# A minibinder against a bacterial DUF4240 protein

A tyrosine flanked by acidic side chains marked the binding site on the target, a bacterial DUF4240 domain-containing protein. Nothing was measured in the laboratory: all structures and effects on binding were computed.

Target sequence: MDEATFWYLLAQAIELTEEKLEQKQVAEFQDLELANLKKLLSKLGEDELVGFQEIVDYLMDQAYTWPLWGAGYLIRGGLSDDEFTYFRAGLIMRGKEVYEGALSEPDSLADVPEILPCEDFLYLACETYEERSGDGAIYERYRETINLEPAGEPFDEDDETHLRETYPRLWDLYSQE

Starting binder: MSEARREHREEIERFLEERGDDVEAIQRYYQRQQAEAPRPGGLSPRDLQALKQALRRSYRRSR

The binder had 63 residues in three helices. Each round mutated the template, meaning the best design so far, and was judged against it. Residues belong to the binder unless assigned to the target.

## The tail and the later turns of helix 3

Round 1 changed arginine 63 to asparagine, replacing a terminal residue that formed a salt bridge with target Glu149. The predicted grip stayed about as it was, and the template was kept. Asn63 made no steady contact, suggesting that this charge pair at the chain's end was dispensable.

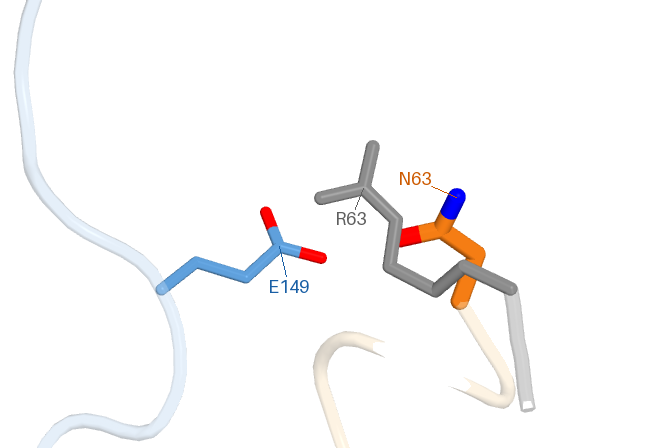
Arginine 63 (gray, old) to asparagine (orange, new), with target Glu149 (blue). Here and below, any dashes link polar atoms that lie close in one sampled model; the description keeps to bonds found in a majority of the models.

Round 2 changed glutamine 53 to asparagine and serine 58 to alanine. Gln53 had rested against target Asp82 and hydrogen-bonded to target Tyr86, while Ser58 had no steady partner. With both mutations, the modelled hold tightened greatly, and this became the template. Asn53 kept the same contacts, and Ala58 made none. A shorter amide may cost less to immobilize, and alanine favors helices, but their contributions were not separated.

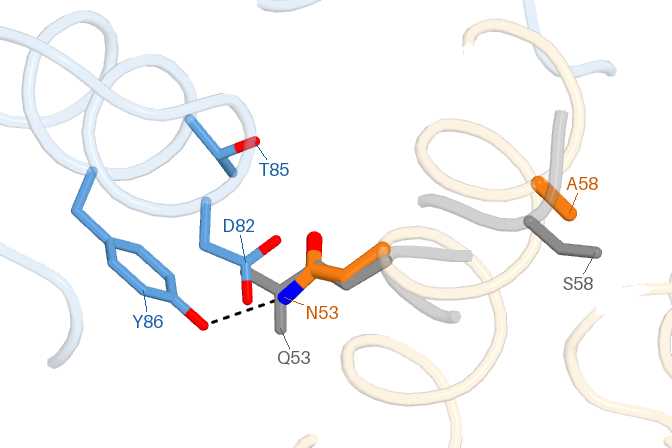
Glutamine 53 to asparagine and serine 58 to alanine, with target Asp82, Thr85 and Tyr86.

Round 3 changed arginine 57 to tyrosine, at a salt bridge with target Asp82. Taken on its own, the mutation appeared to disfavor predicted binding strongly. Tyr57 only grazed target Asp81, and a neutral ring was probably a poor substitute for positive charge beside two aspartates.

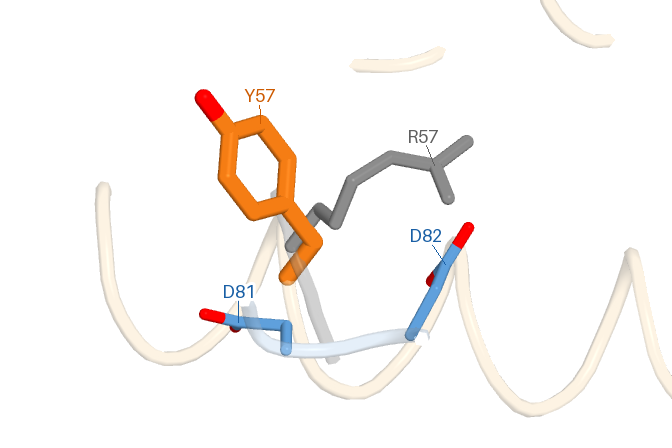
Arginine 57 to tyrosine, with target Asp81 and Asp82.

## Around target Tyr123

Round 4 changed leucine 43 to tyrosine and arginine 46 to tyrosine. Leu43, in a loop, had touched target Tyr139. Arg46, in helix 3, had lain against target Tyr123 while pairing with the target's Glu119, Asp120 and Glu127. In short, much worse binding was predicted. Tyr43 lost contact and Tyr46 kept only target Tyr123, so lost packing and lost salt bridges may both have mattered.

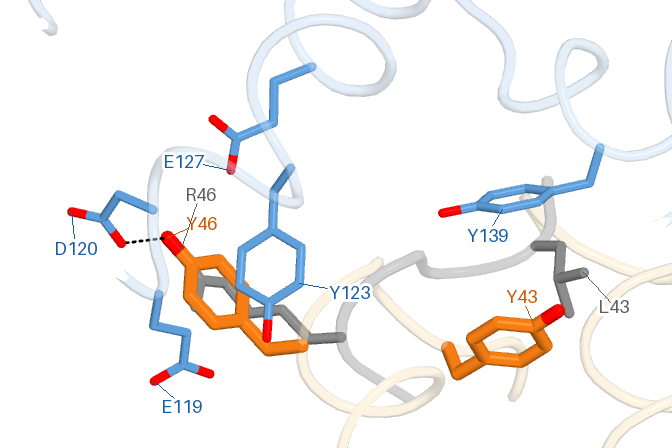
Leucine 43 and arginine 46 to tyrosine, with target Glu119, Asp120, Tyr123, Glu127 and Tyr139.

Round 5 changed arginine 5 to phenylalanine and arginine 46 to glutamine. Arg5 had reached from helix 1 to target Glu130, and Arg46 to its three acids. If both mutations were introduced, binding was expected to weaken. Phe5 found no partner, and Gln46 touched only target Tyr123. Removing two positive charges from an acidic patch was the likely cost.

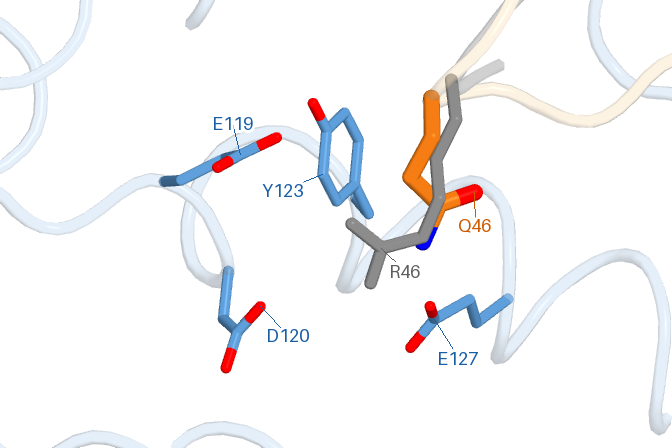
Arginine 46 to glutamine, with target Glu119, Asp120, Tyr123 and Glu127.

Round 6 changed arginine 46 to methionine, at the same acidic cluster, and arginine 60 to phenylalanine, at a salt bridge with target Asp81. According to the model, the pair likely had little effect on binding, and the template stayed. Met46 retained target Tyr123, while Phe60 nestled against the target's Trp66, Trp69, Asp81 and Pro150. New aromatic packing may have offset the lost salt bridges.

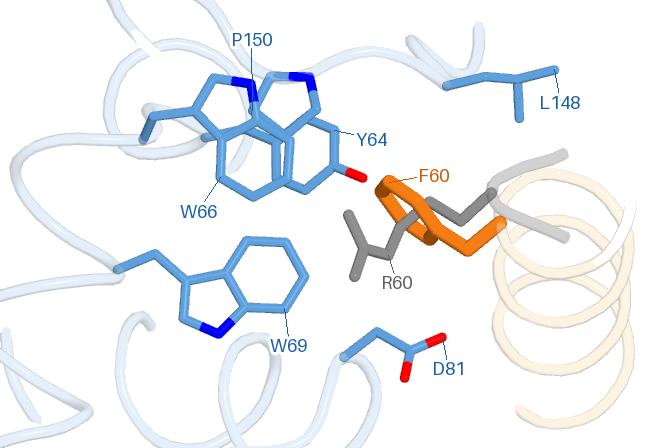
Arginine 60 to phenylalanine, with target Trp66, Trp69, Asp81 and Pro150.

## The middle of helix 3

Round 7 changed lysine 52 to glutamine. The lysine had paired with target Glu144 and leaned on target Ile146. The predicted grip was loosened. Gln52 kept the packing without the salt bridge, and Tyr30 lost its hydrogen bond to target Glu144. Several other contacts shifted too, leaving the cause unclear.

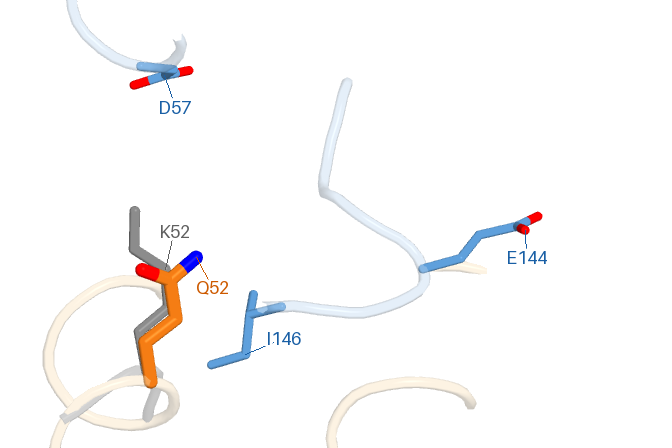
Lysine 52 to glutamine, with target Asp57, Glu144 and Ile146.

Round 8 changed glutamine 49 to histidine, beside target Tyr123, and lysine 52 to leucine, beside target Glu144 and Ile146. With these mutations, the computed hold loosened. His49 moved to target Leu122, and Leu52 kept only target Ile146. Either side chain could have fitted poorly.

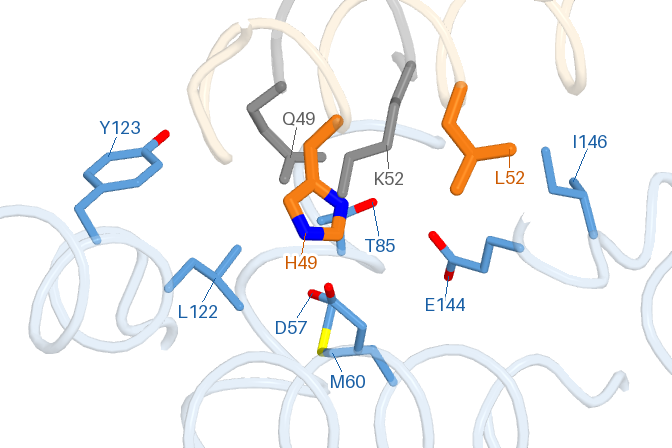
Glutamine 49 to histidine and lysine 52 to leucine, with target Leu122, Tyr123, Glu144 and Ile146.

Round 9 changed isoleucine 12 to alanine and asparagine 53 to glutamine. Ile12 had made no steady target contact, whereas Asn53 met target Asp82 and Tyr86. Taken together, the mutations appeared to disfavor modelled binding. Gln53 kept both partners and even added a hydrogen bond to target Asp82. Its greater flexibility, or poorer packing within the binder around Ala12, might explain the decline.

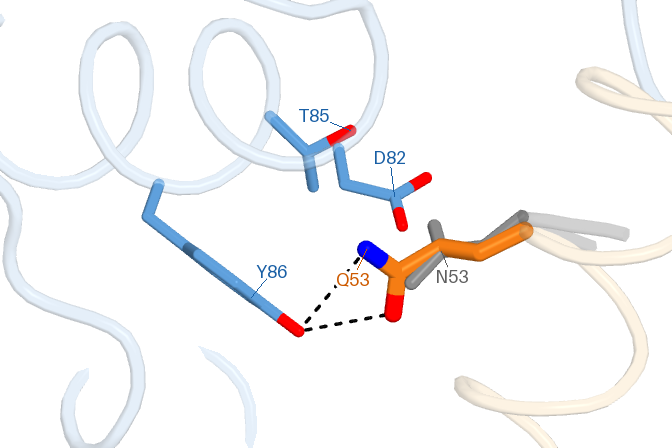
Asparagine 53 to glutamine, with target Asp82, Thr85 and Tyr86.

## The start of helix 3 and nearby helix 1

Round 10 changed leucine 48 to proline, where the leucine had rested on target Tyr139. The prediction, in brief, was far worse binding. The variant could not be placed reliably on the target. Proline lacks a backbone amide hydrogen and probably disrupted the helix that supplied most of the interface.

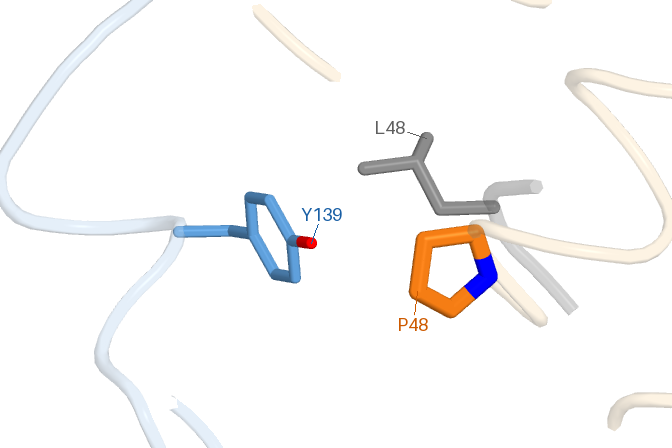
Leucine 48 to proline, overlaid on the template's pose, with target Tyr139.

Round 11 changed glutamine 49 to glutamate, at its contact with target Tyr123. Once this charge was introduced, binding was expected to weaken sharply. Glu49 shifted to target Thr85 and Leu122, and the hydrogen bond from Asn53 switched from target Tyr86 to target Thr85. Since glutamine and glutamate are similar in shape, repulsion from the acidic surface was the likely cause.

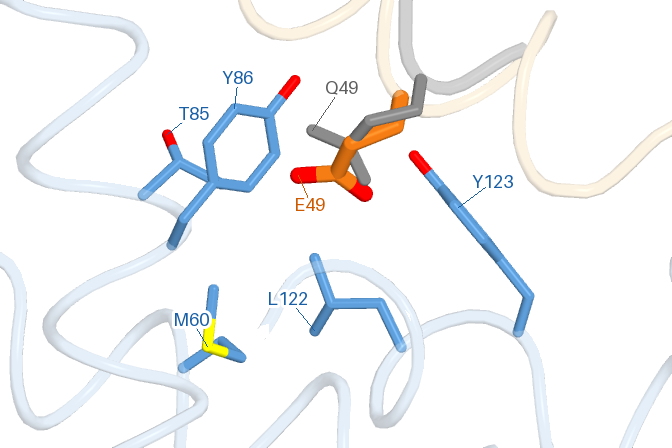
Glutamine 49 to glutamate, with target Thr85, Tyr86, Leu122 and Tyr123.

Round 12 changed arginine 46 to alanine, at the acidic cluster, and leucine 48 to valine, against target Tyr139. From what the model said, this likely diminished binding greatly. Ala46 touched target Tyr123 without salt bridges, and Val48 made no steady contact. Valine's shorter reach and weaker helix preference may have compounded the loss of charge.

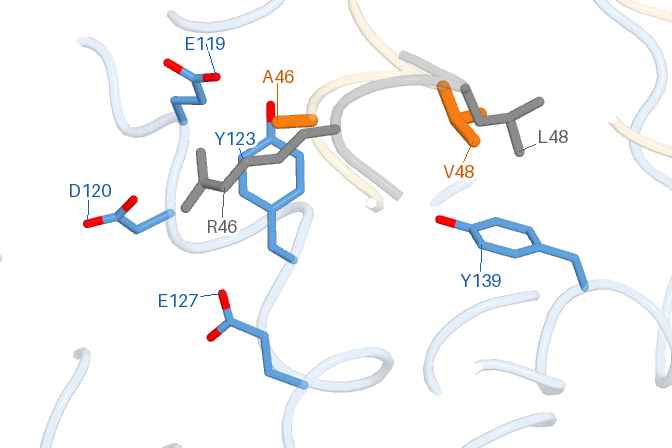
Arginine 46 to alanine and leucine 48 to valine, with target Asp120, Tyr123, Glu127 and Tyr139.

Round 13 changed proline 45 to alanine and glutamine 49 to histidine. Both old residues had touched target Tyr123, and Pro45 also met target Cys126 and Tyr139. The computed grip was loosened. Of these contacts only target Tyr139 was lost, although Arg46 also let go of target Glu119. Proline may have helped position the start of the helix, but His49 could equally have been responsible.

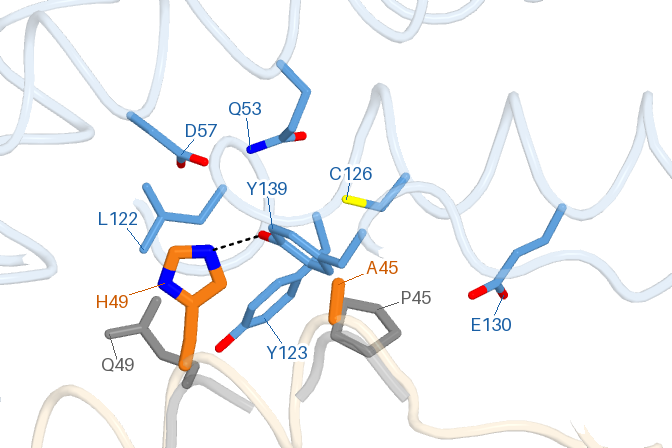
Proline 45 to alanine and glutamine 49 to histidine, with target Tyr123, Cys126 and Tyr139.

Round 14 changed arginine 5 to tyrosine, at the salt bridge with target Glu130. With this mutation, the predicted hold slackened. Tyr5 found no steady partner, suggesting that the charge on helix 1 was useful in itself.

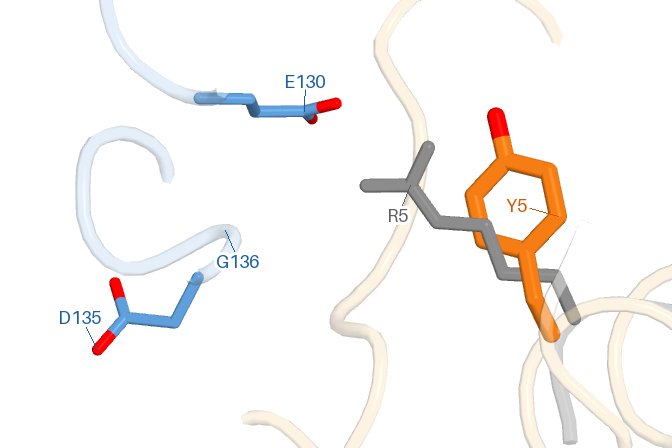
Arginine 5 to tyrosine, with target Glu130, Asp135 and Gly136.

## Along the target loop around Ile146

Round 15 changed lysine 52 to alanine, trimming the side chain that met target Glu144 and Ile146. Taken alone, the mutation appeared to favor predicted binding, and it entered the template. Ala52 merely brushed target Ile146, but Arg5 gained a salt bridge with target Asp135, and Gln34 hydrogen-bonded to the backbone of target Glu144. A small side chain may have let the binder settle in a way that lysine, glutamine and leucine did not.

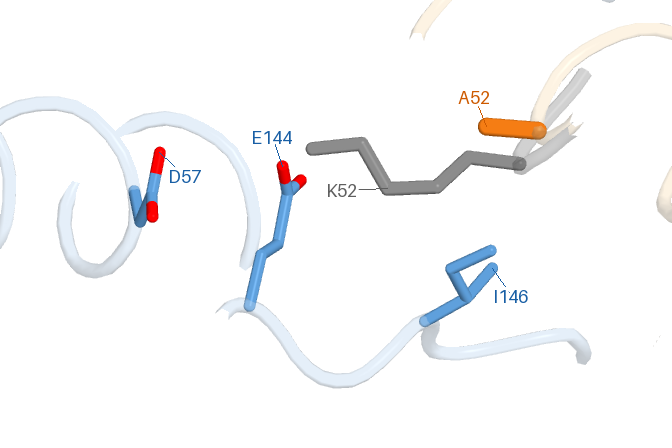
Lysine 52 to alanine, with target Asp57, Glu144 and Ile146.

Round 16 changed arginine 56 to tryptophan. Arg56 had fitted among the target's Tyr64, Asp81 and Ile146, hydrogen-bonding to the backbone of target Asn147 despite the like charge of target Arg88 nearby. The forecast, in short, was far worse binding. No dependable placement emerged, perhaps because the rigid indole could not fit where a flexible chain had.

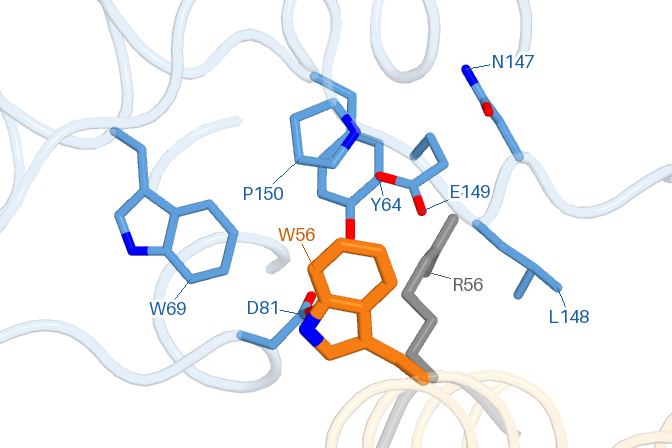
Arginine 56 to tryptophan, overlaid on the template's pose, with target Tyr64, Asp81 and Asn147.

Round 17 changed arginine 56 to glutamine, amid the same contacts. If this mutation was introduced, binding was expected to stay about the same, and the template was kept. Gln56 preserved the backbone hydrogen bond and the packing against target Tyr64 and Ile146. Fit and hydrogen bonding therefore seemed more important here than charge.

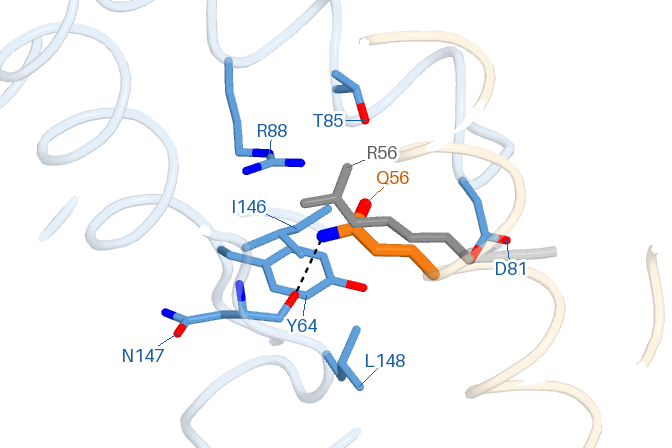
Arginine 56 to glutamine, with target Tyr64, Arg88, Ile146 and Asn147.

Round 18 changed arginine 39 to threonine and tyrosine 59 to glutamine. Arg39, in a loop, had grazed target Asp135, while Tyr59 lay across target Leu148 and Glu149, hydrogen-bonding to the latter. By the model's account, the pair likely reduced binding severely. Thr39 made no steady contact, and Gln59 kept the hydrogen bond but packed only against target Leu148. Losing the ring's broad surface, the loop's charge, or both may have been responsible.

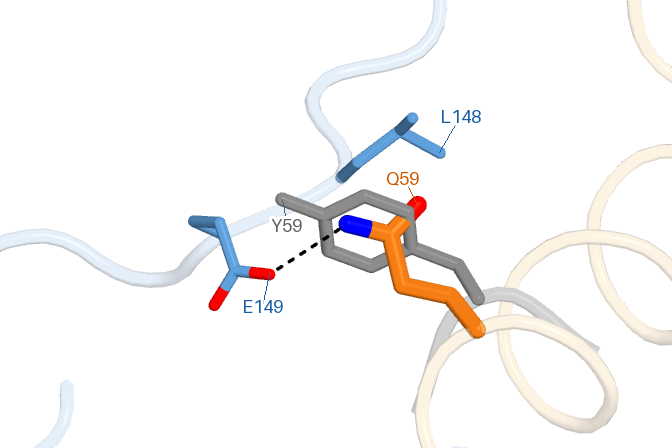
Tyrosine 59 to glutamine, with target Leu148 and Glu149.

## Helix 2 and the target's paired aspartates

Round 19 changed alanine 37 to isoleucine and arginine 57 to valine. Ala37, in helix 2, had no steady partner, and Arg57 had paired with target Asp82. The predicted grip was greatly loosened. Ile37 gained no contact, and Val57 only rested against target Asp81. The lost salt bridge was a plausible cause, as in round 3, though Ile37 may have contributed.

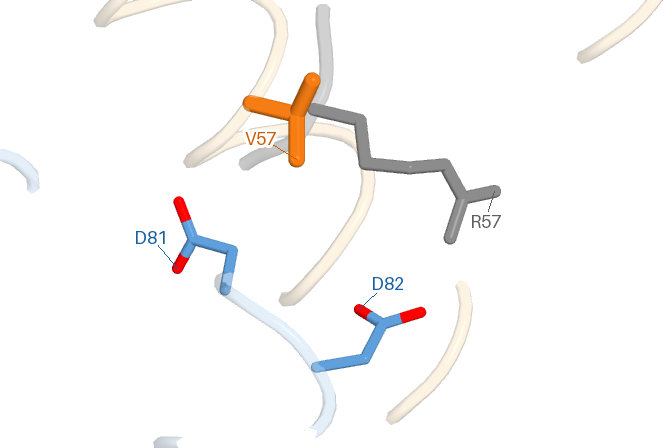
Arginine 57 to valine, with target Asp81 and Asp82.

## The whole interface

The best design came from round 15 and carried lysine 52 to alanine, glutamine 53 to asparagine and serine 58 to alanine. It was predicted to bind far better than the starting design, with a confidently modelled interface.

Final binder: MSEARREHREEIERFLEERGDDVEAIQRYYQRQQAEAPRPGGLSPRDLQALANALRRAYRRSR

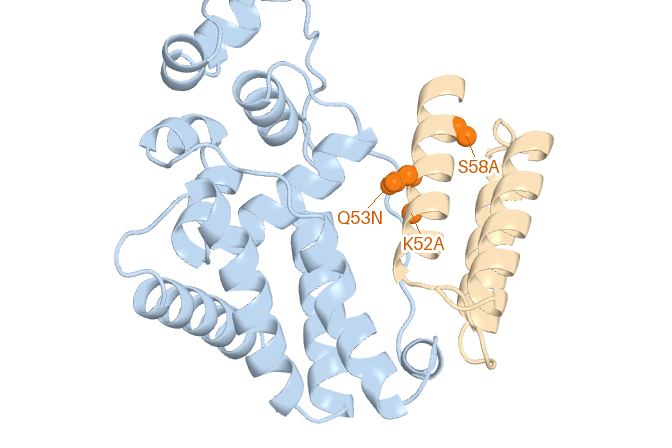
The final complex, with the target pale blue, the binder pale orange and the mutated side chains as orange spheres.

The predictions favored positive charges facing the target's acids: Arg5 at target Glu130 and Asp135, Arg57 at target Asp82, and probably Arg46 beside target Tyr123. They favored keeping the packing of Pro45, Leu48 and Tyr59, although much of that evidence came from paired mutations. The middle of helix 3 did best with neutral glutamine at 49, small alanine at 52, and asparagine at 53 together with alanine at 58. Position 56 accepted either flexible hydrogen-bond donor, arginine or glutamine, and position 60 appeared able to use charge or aromatic packing.

The predictions disfavored proline at 48, negative charge at 49, a bulky ring at 56, and giving up the salt bridges at 5, 46 or 57 without compensating contacts.